# Side-chain swaps in a minibinder for dihydropyrimidine dehydrogenase

The target is dihydropyrimidine dehydrogenase from Halobacteria.

Target sequence: MFSPPLALASLSGESDADWARSGADYAGCAFLGGIAIDDRSRAAARELVARDRTEFLPDDPLTFVDRQLQALEPESTPIQPAVNVRSATREPIRDVAQVCHEHDALLEINAHCRQDELCAVGCGETLLADTDRLAGYVETAASTSAAVGVKVRAEVPGVELPVLAGVLESAGASFVHVDAMDTESVIAEIADATDLFVIANNGVRDEETVREYVEYGADAVSVGRPSDNPVVLERVHDAVVAQLES

Starting minibinder: MDFDKKAYKLISEFTGGKVKITPESIREYVEEYEKEDNDSPEDLAYNYIENEIYEERIKQGYAPKDIFEGIDYDTFEKYRDEYVELYLEKEKE

A model of the two together, with the target as the first chain:
Amino acid sequence: MFSPPLALASLSGESDADWARSGADYAGCAFLGGIAIDDRSRAAARELVARDRTEFLPDDPLTFVDRQLQALEPESTPIQPAVNVRSATREPIRDVAQVCHEHDALLEINAHCRQDELCAVGCGETLLADTDRLAGYVETAASTSAAVGVKVRAEVPGVELPVLAGVLESAGASFVHVDAMDTESVIAEIADATDLFVIANNGVRDEETVREYVEYGADAVSVGRPSDNPVVLERVHDAVVAQLES
Amino acid sequence: MDFDKKAYKLISEFTGGKVKITPESIREYVEEYEKEDNDSPEDLAYNYIENEIYEERIKQGYAPKDIFEGIDYDTFEKYRDEYVELYLEKEKE
């Protein structure tokens, strides 16, 4: 899906094309966003900014996504572009998926966020308990021929991630991006239950932590906040090359 | 509990005493970013320690590839891991 098998995981309001370019020497993929794309999720993002959080709030989310992906064109930056999106509704998913498809970018549906304002409007981890709605987002995105996946989170009560991942695969997802929290073994359960490309997130910082996820069956790993530290990026890059590309 | 004998002393010598890491400074960083980044407290503690050293060495004029010049990285890594474990144990209390 991308090489090397290290991704930069999306951050709030900081993960734009310039951020992706700064990590391109080490990562094979960068997830821009999370970008709120519908009226309700954008209202939630404004509430986050009002209490001093950093969020993307462009006037036109689709134009913003298009321009960010133009900045990462393969001729200028040899990295697989991807976009993490937040939406409380299904219809904007089709339009953003079309933009991603036109740029050969991955679309990642945000289903992991715990921020109260976003959860209150039906974004983030609330999607994990709403299987039909989340599958509908995936079906809508896949209908555009975009490569679509979902960022999910372990340790959400009442959610069986391996079962959910099977539903998302049947809906047309190509990958799952898993914040494993303290339950790293969930990676093995998902890898055993599906043929999805599995990106393991949480605690990835060195050879030992990479090896643990590779042994569970991850196809790639990702780094979020530590992506601002090139020493960590190089160390993780060297580990994934040694363990997944050799 | 002696946070200062191993990891703090190495970190202090490495940065000329310019970086001070305490359970309180780790907790403040974790509380600031846990909600925003959805990362675990353990991950944020590791990142905090690595970032504080990286930024101070850059401020002192080191290139990124030279951050650990004069420091045995394996020894630093061991003390970082021990310090994170002690922080996590303190937070369970």

Every structure and outcome here is computed, so each verdict reflects a model's assessment of the interface rather than a measurement.

## Trial 1: Asn38Glu and Arg80Tyr

Swapping in Asn38Glu and Arg80Tyr together weakens predicted binding, so the starting design remains the baseline. The binder's loop residue Asn38 originally rests against target His112 and hydrogen-bonds to the backbone of Arg114. Binder Arg80, in helix 4, sits near the similarly charged target Arg235. The model cannot place the variant reliably, so neither swap can be singled out.

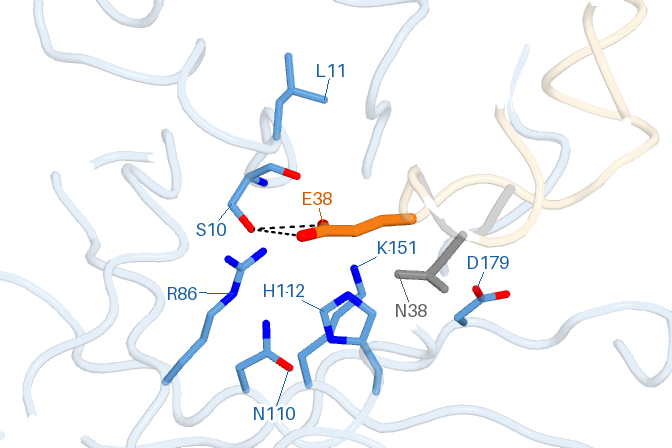
Asn38Glu, with the old side chain gray, the new one orange, and target residues including Leu11, His112 and Asp179 blue. In every panel, a dashed line is a polar contact in that particular model; the discussion ignores those that don't recur across predictions.

## Trial 2: Glu77Arg

Glu77Arg, in helix 4, is computed to be favorable and becomes the baseline. The glutamate holds a negative charge close to target Asp206, whereas the arginine only grazes that residue. Relief of repulsion is the likely benefit. Elsewhere, binder Glu36 gains packing and a salt bridge with target Arg53.

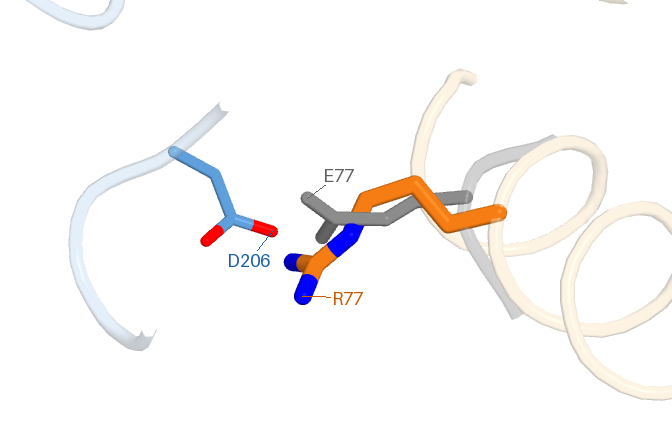
Glu77Arg beside target Asp206.

## Trial 3: Glu36Arg

With Glu36Arg in helix 2, the modelled interaction gets weaker, and the swap is dropped. Although Glu36 lies near the target's acidic Glu14 and Glu55, it pairs with Arg53. Arginine gives up that salt bridge and only brushes target Ser12 and Arg53, which may explain the loss. Binder Asp37 and Asp43 also lose some packing.

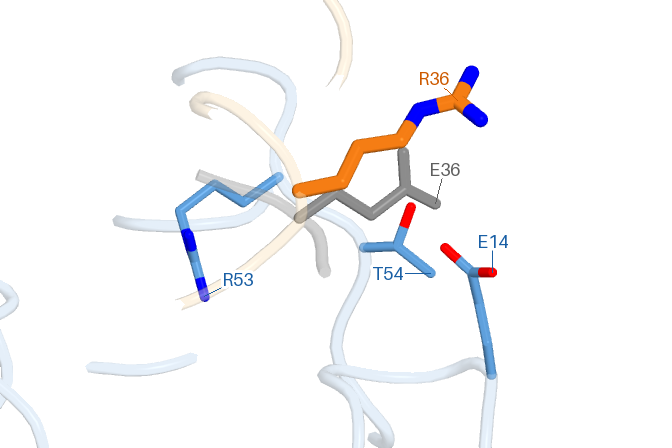
Glu36Arg near target Glu14, Arg53 and Thr54, with the old binder overlaid on the new pose.

## Trial 4: Tyr46Lys

Predicted binding is much stronger with Tyr46Lys, in helix 3, and the baseline takes it up. Both side chains lie against target Arg205, so the local contact does not explain the gain. Removing the bulky ring may let other residues settle: new hydrogen bonds join binder Asn38 to target Arg114, the binder's Asp43 backbone to target Arg205, and binder Tyr73 to target Asp206.

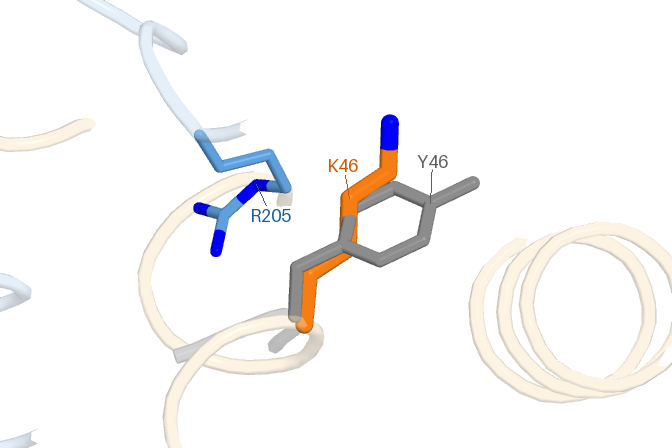
Tyr46Lys next to target Arg205.

## Trial 5: Asp39Ser and Ile67Ala

The loop swaps Asp39Ser and Ile67Ala are jointly superior by the score, and both carry forward. Asp39 has only glancing contact with the target, while Ser39 makes a backbone hydrogen bond to target Arg114. Ala67 surrenders most of the isoleucine's contact with target Val231.

Meanwhile, binder Lys35 and Glu36 settle against target Gln115, and Glu36 forms a salt bridge with target Arg225. These gains may outweigh the lost packing, but the credit cannot be divided between the swaps.

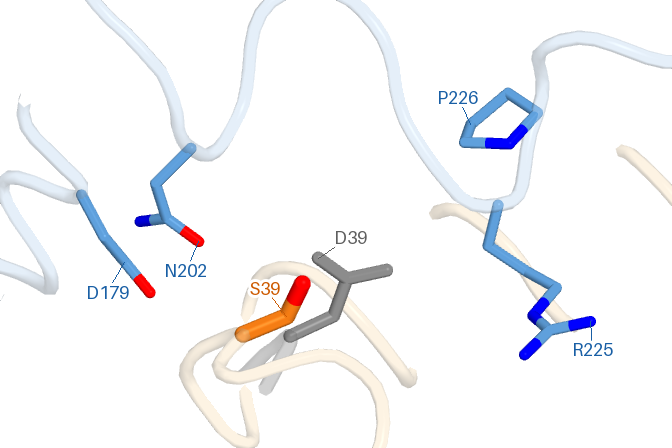
Asp39Ser among target Asp179, Asn202, Arg225 and Pro226.

## Trial 6: Asp37Glu and Arg80Phe

Combining Asp37Glu and Arg80Phe makes the design far less likely to bind, by the model, and neither is kept. In helix 2, the longer Glu37 retains the aspartate's salt bridge to target Arg225 but loses its packing there. Phe80 removes a positive charge near target Arg205 yet finds no stable contact.

Binder Tyr33 also loses its packing against target Arg225, as do binder Lys35 and Glu36 against target Gln115. A poorer fit of helix 2 is plausible, though either swap could be responsible.

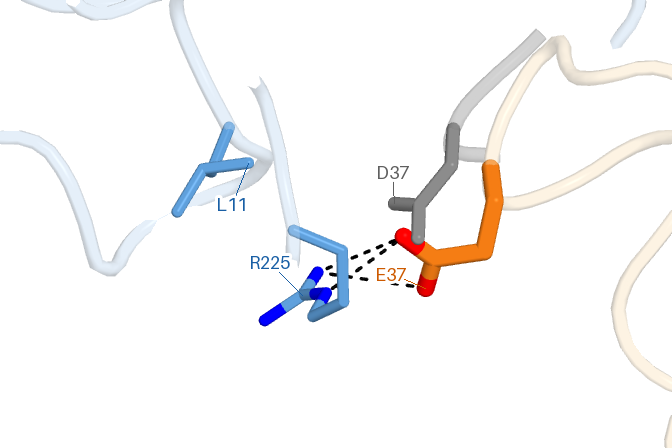
Asp37Glu with target Leu11 and Arg225.

## Trial 7: Asn38Gly

Asn38Gly strengthens the modelled interaction and joins the baseline. The asparagine's hydrogen bonds to target His112 and Arg114 disappear, leaving glycine with only faint contacts. However, binder Lys35 gains a backbone-to-backbone hydrogen bond with target Arg114, and binder Ser40 now nestles against target Met181 and hydrogen-bonds to Asn202. Glycine's small size and flexibility may let the surrounding loop fit more closely.

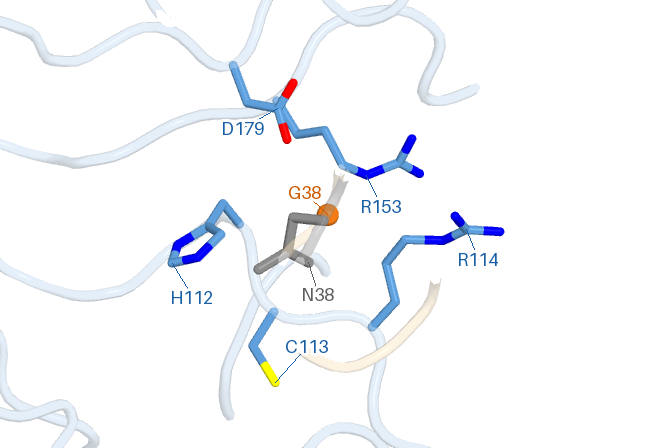
Asn38Gly near target His112, Arg114, Arg153 and Asp179.

## Trial 8: Asp37Leu

Asp37Leu is inferior by the score, so the aspartate stays. Leucine can lean on target Arg225 but cannot replace the salt bridge, and binder Tyr33 loses its packing on the same arginine. A new salt bridge from binder Glu34 to target Arg114 apparently does not compensate.

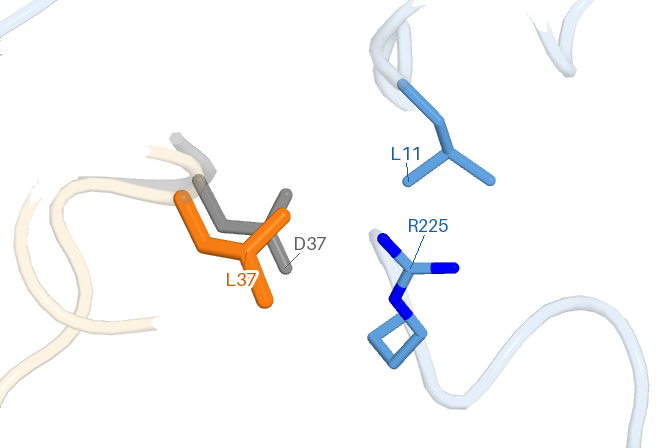
Asp37Leu alongside target Leu11 and Arg225.

## Trial 9: Glu36Asp and Glu50Leu

Together, Glu36Asp and Glu50Leu are computed to be strongly unfavorable, leaving the baseline unchanged. The shorter Asp36 keeps the salt bridge to target Arg53 and adds a hydrogen bond to Gln115, but loses the glutamate's links to Ser12 and Arg225. In helix 3, Leu50 preserves contact with target Val232 while giving up a salt bridge to Arg235. This trial alone cannot separate the two costs.

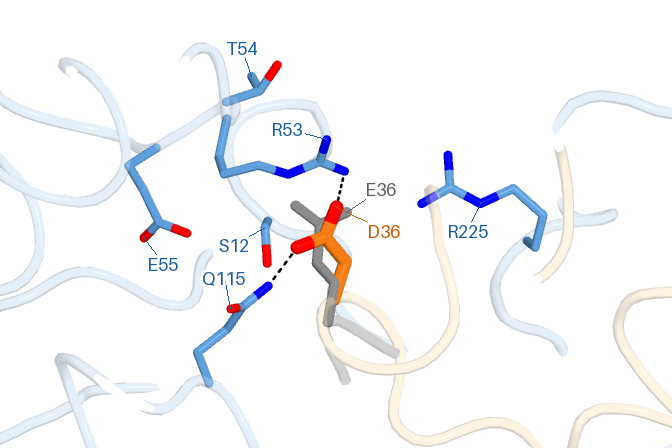
Glu36Asp among target residues including Ser12, Arg53, Gln115 and Arg225.

## Trial 10: Arg77Asn

Arg77Asn leaves predicted binding about the same, and the baseline keeps arginine. By now Arg77 forms a salt bridge with target Glu208, whereas asparagine merely skims Asp206. Binder Tyr73 gains a hydrogen bond to target Arg235. Since the bridge seems dispensable, the earlier gain at position 77 probably came from removing the acid.

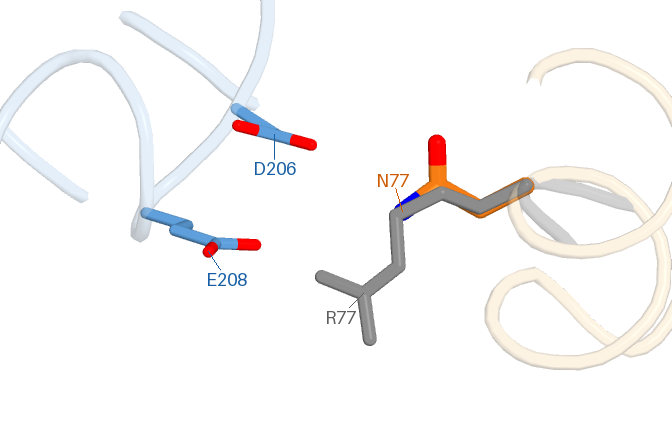
Arg77Asn near target Asp206 and Glu208.

## Trial 11: Glu50Leu

On its own, Glu50Leu makes the modelled interaction much weaker and is set aside. Leucine still touches target Val232, but the salt bridge to Arg235 is gone, and binder Tyr54 loses its packing against target Val231. This swap suffices for a large loss without Glu36Asp, suggesting that the glutamate's charge is what counts.

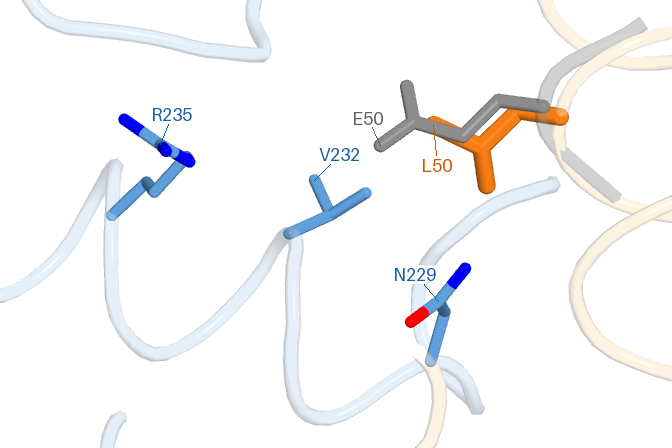
Glu50Leu with target Asn229, Val232 and Arg235.

## Trial 12: Lys46Glu

The charge reversal Lys46Glu is roughly neutral by the score, so lysine remains. Both residues rest on target Arg205, and glutamate adds a salt bridge to it, while binder Ser40 loses a hydrogen bond to target Asp182. With opposite charges faring alike, their advantage over tyrosine may lie in a slimmer, more flexible side chain.

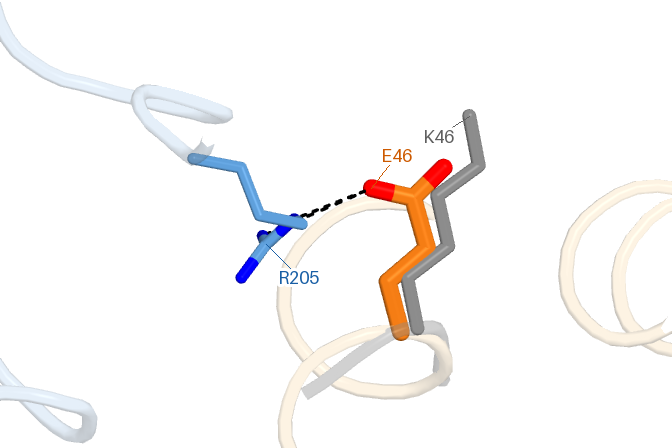
Lys46Glu beside target Arg205.

## Trial 13: Glu50Tyr

The model rates Glu50Tyr far less likely to bind, and the baseline stands. Glu50 contacts target Val232 and pairs with Arg235, and an uncharged ring cannot supply that salt bridge. This explanation rests on chemistry, because the variant's placement is too uncertain to show new contacts.

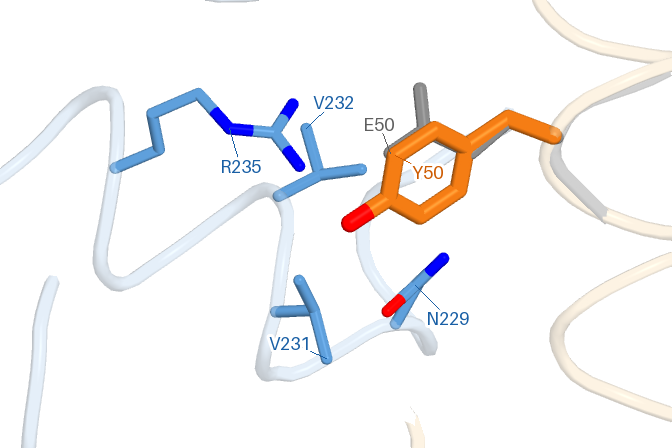
Glu50Tyr overlaid on the earlier design's pose, with target Asn229, Val231, Val232 and Arg235.

## Trial 14: Tyr73Trp

Tyr73Trp, in helix 4, is computed to be unfavorable and is not retained. Both rings sit against target Asp206 and Arg235, but only tyrosine hydrogen-bonds to Asp206. Its hydroxyl probably provides something that a larger aromatic surface cannot.

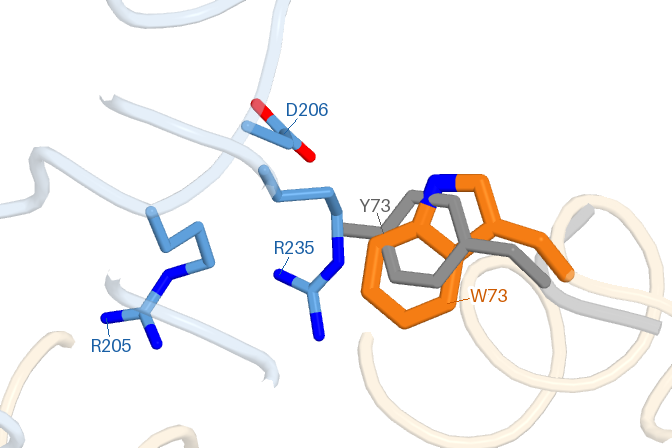
Tyr73Trp among target Arg205, Asp206 and Arg235.

## Trial 15: Glu50Met

Predicted binding is much weaker with Glu50Met, so glutamate stays. No dependable bound arrangement emerges for the variant. Methionine is flexible and might reach target Val232 as glutamate does, but like leucine and tyrosine it lacks the charge to pair with Arg235, the likeliest common cause.

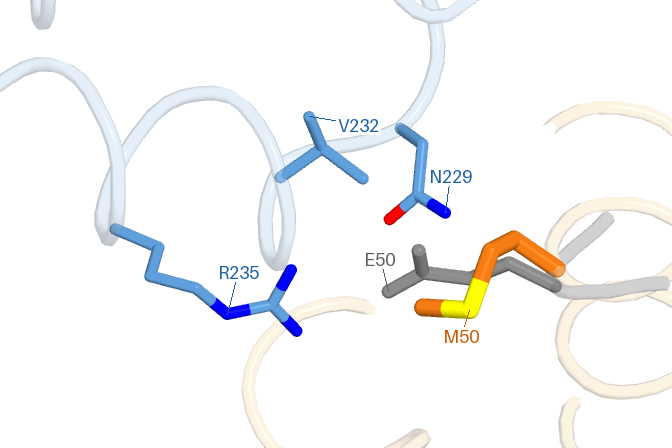
Glu50Met superimposed on the earlier design's pose, near target Asn229, Val232 and Arg235.

## The final design

The best design overall is the baseline from trial 7, carrying Asn38Gly, Asp39Ser, Tyr46Lys, Ile67Ala and Glu77Arg. It is far superior to the start by the score, and its interface is predicted with confidence.

Final sequence: MDFDKKAYKLISEFTGGKVKITPESIREYVEEYEKEDGSSPEDLAKNYIENEIYEERIKQGYAPKDAFEGIDYDTFRKYRDEYVELYLEKEKE

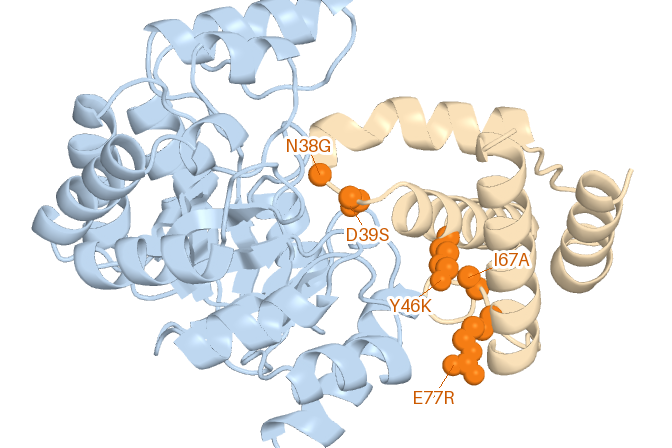
The whole final complex, with the target pale blue, the binder pale orange, and side chains that differ from the start as orange spheres.

## What this target wants from a binder

The predictions favor acidic side chains that meet the target's arginines. The clearest case is binder Glu50 with target Arg235, where every uncharged replacement tried is very costly. Binder Glu36 pairs with target Arg53 and Arg225, and binder Asp37 with Arg225. At binder position 73, tyrosine offers both packing and a hydrogen bond to target Asp206.

Other modelled contacts are never swapped, so their importance is untested. They include binder Asp43 with target Arg205, binder Tyr33 with target Arg225, and binder Tyr54 with the target stretch from Asn229 to Val231.

Elsewhere on the binder, the model prefers glycine at 38, lysine or glutamate at 46, and arginine or asparagine at 77. Ser39 and Ala67 are supported only as a pair. The predictions argue against an acid at 77, tyrosine at 46, tryptophan at 73, and removing the negative charge at 36, 37 or, above all, 50.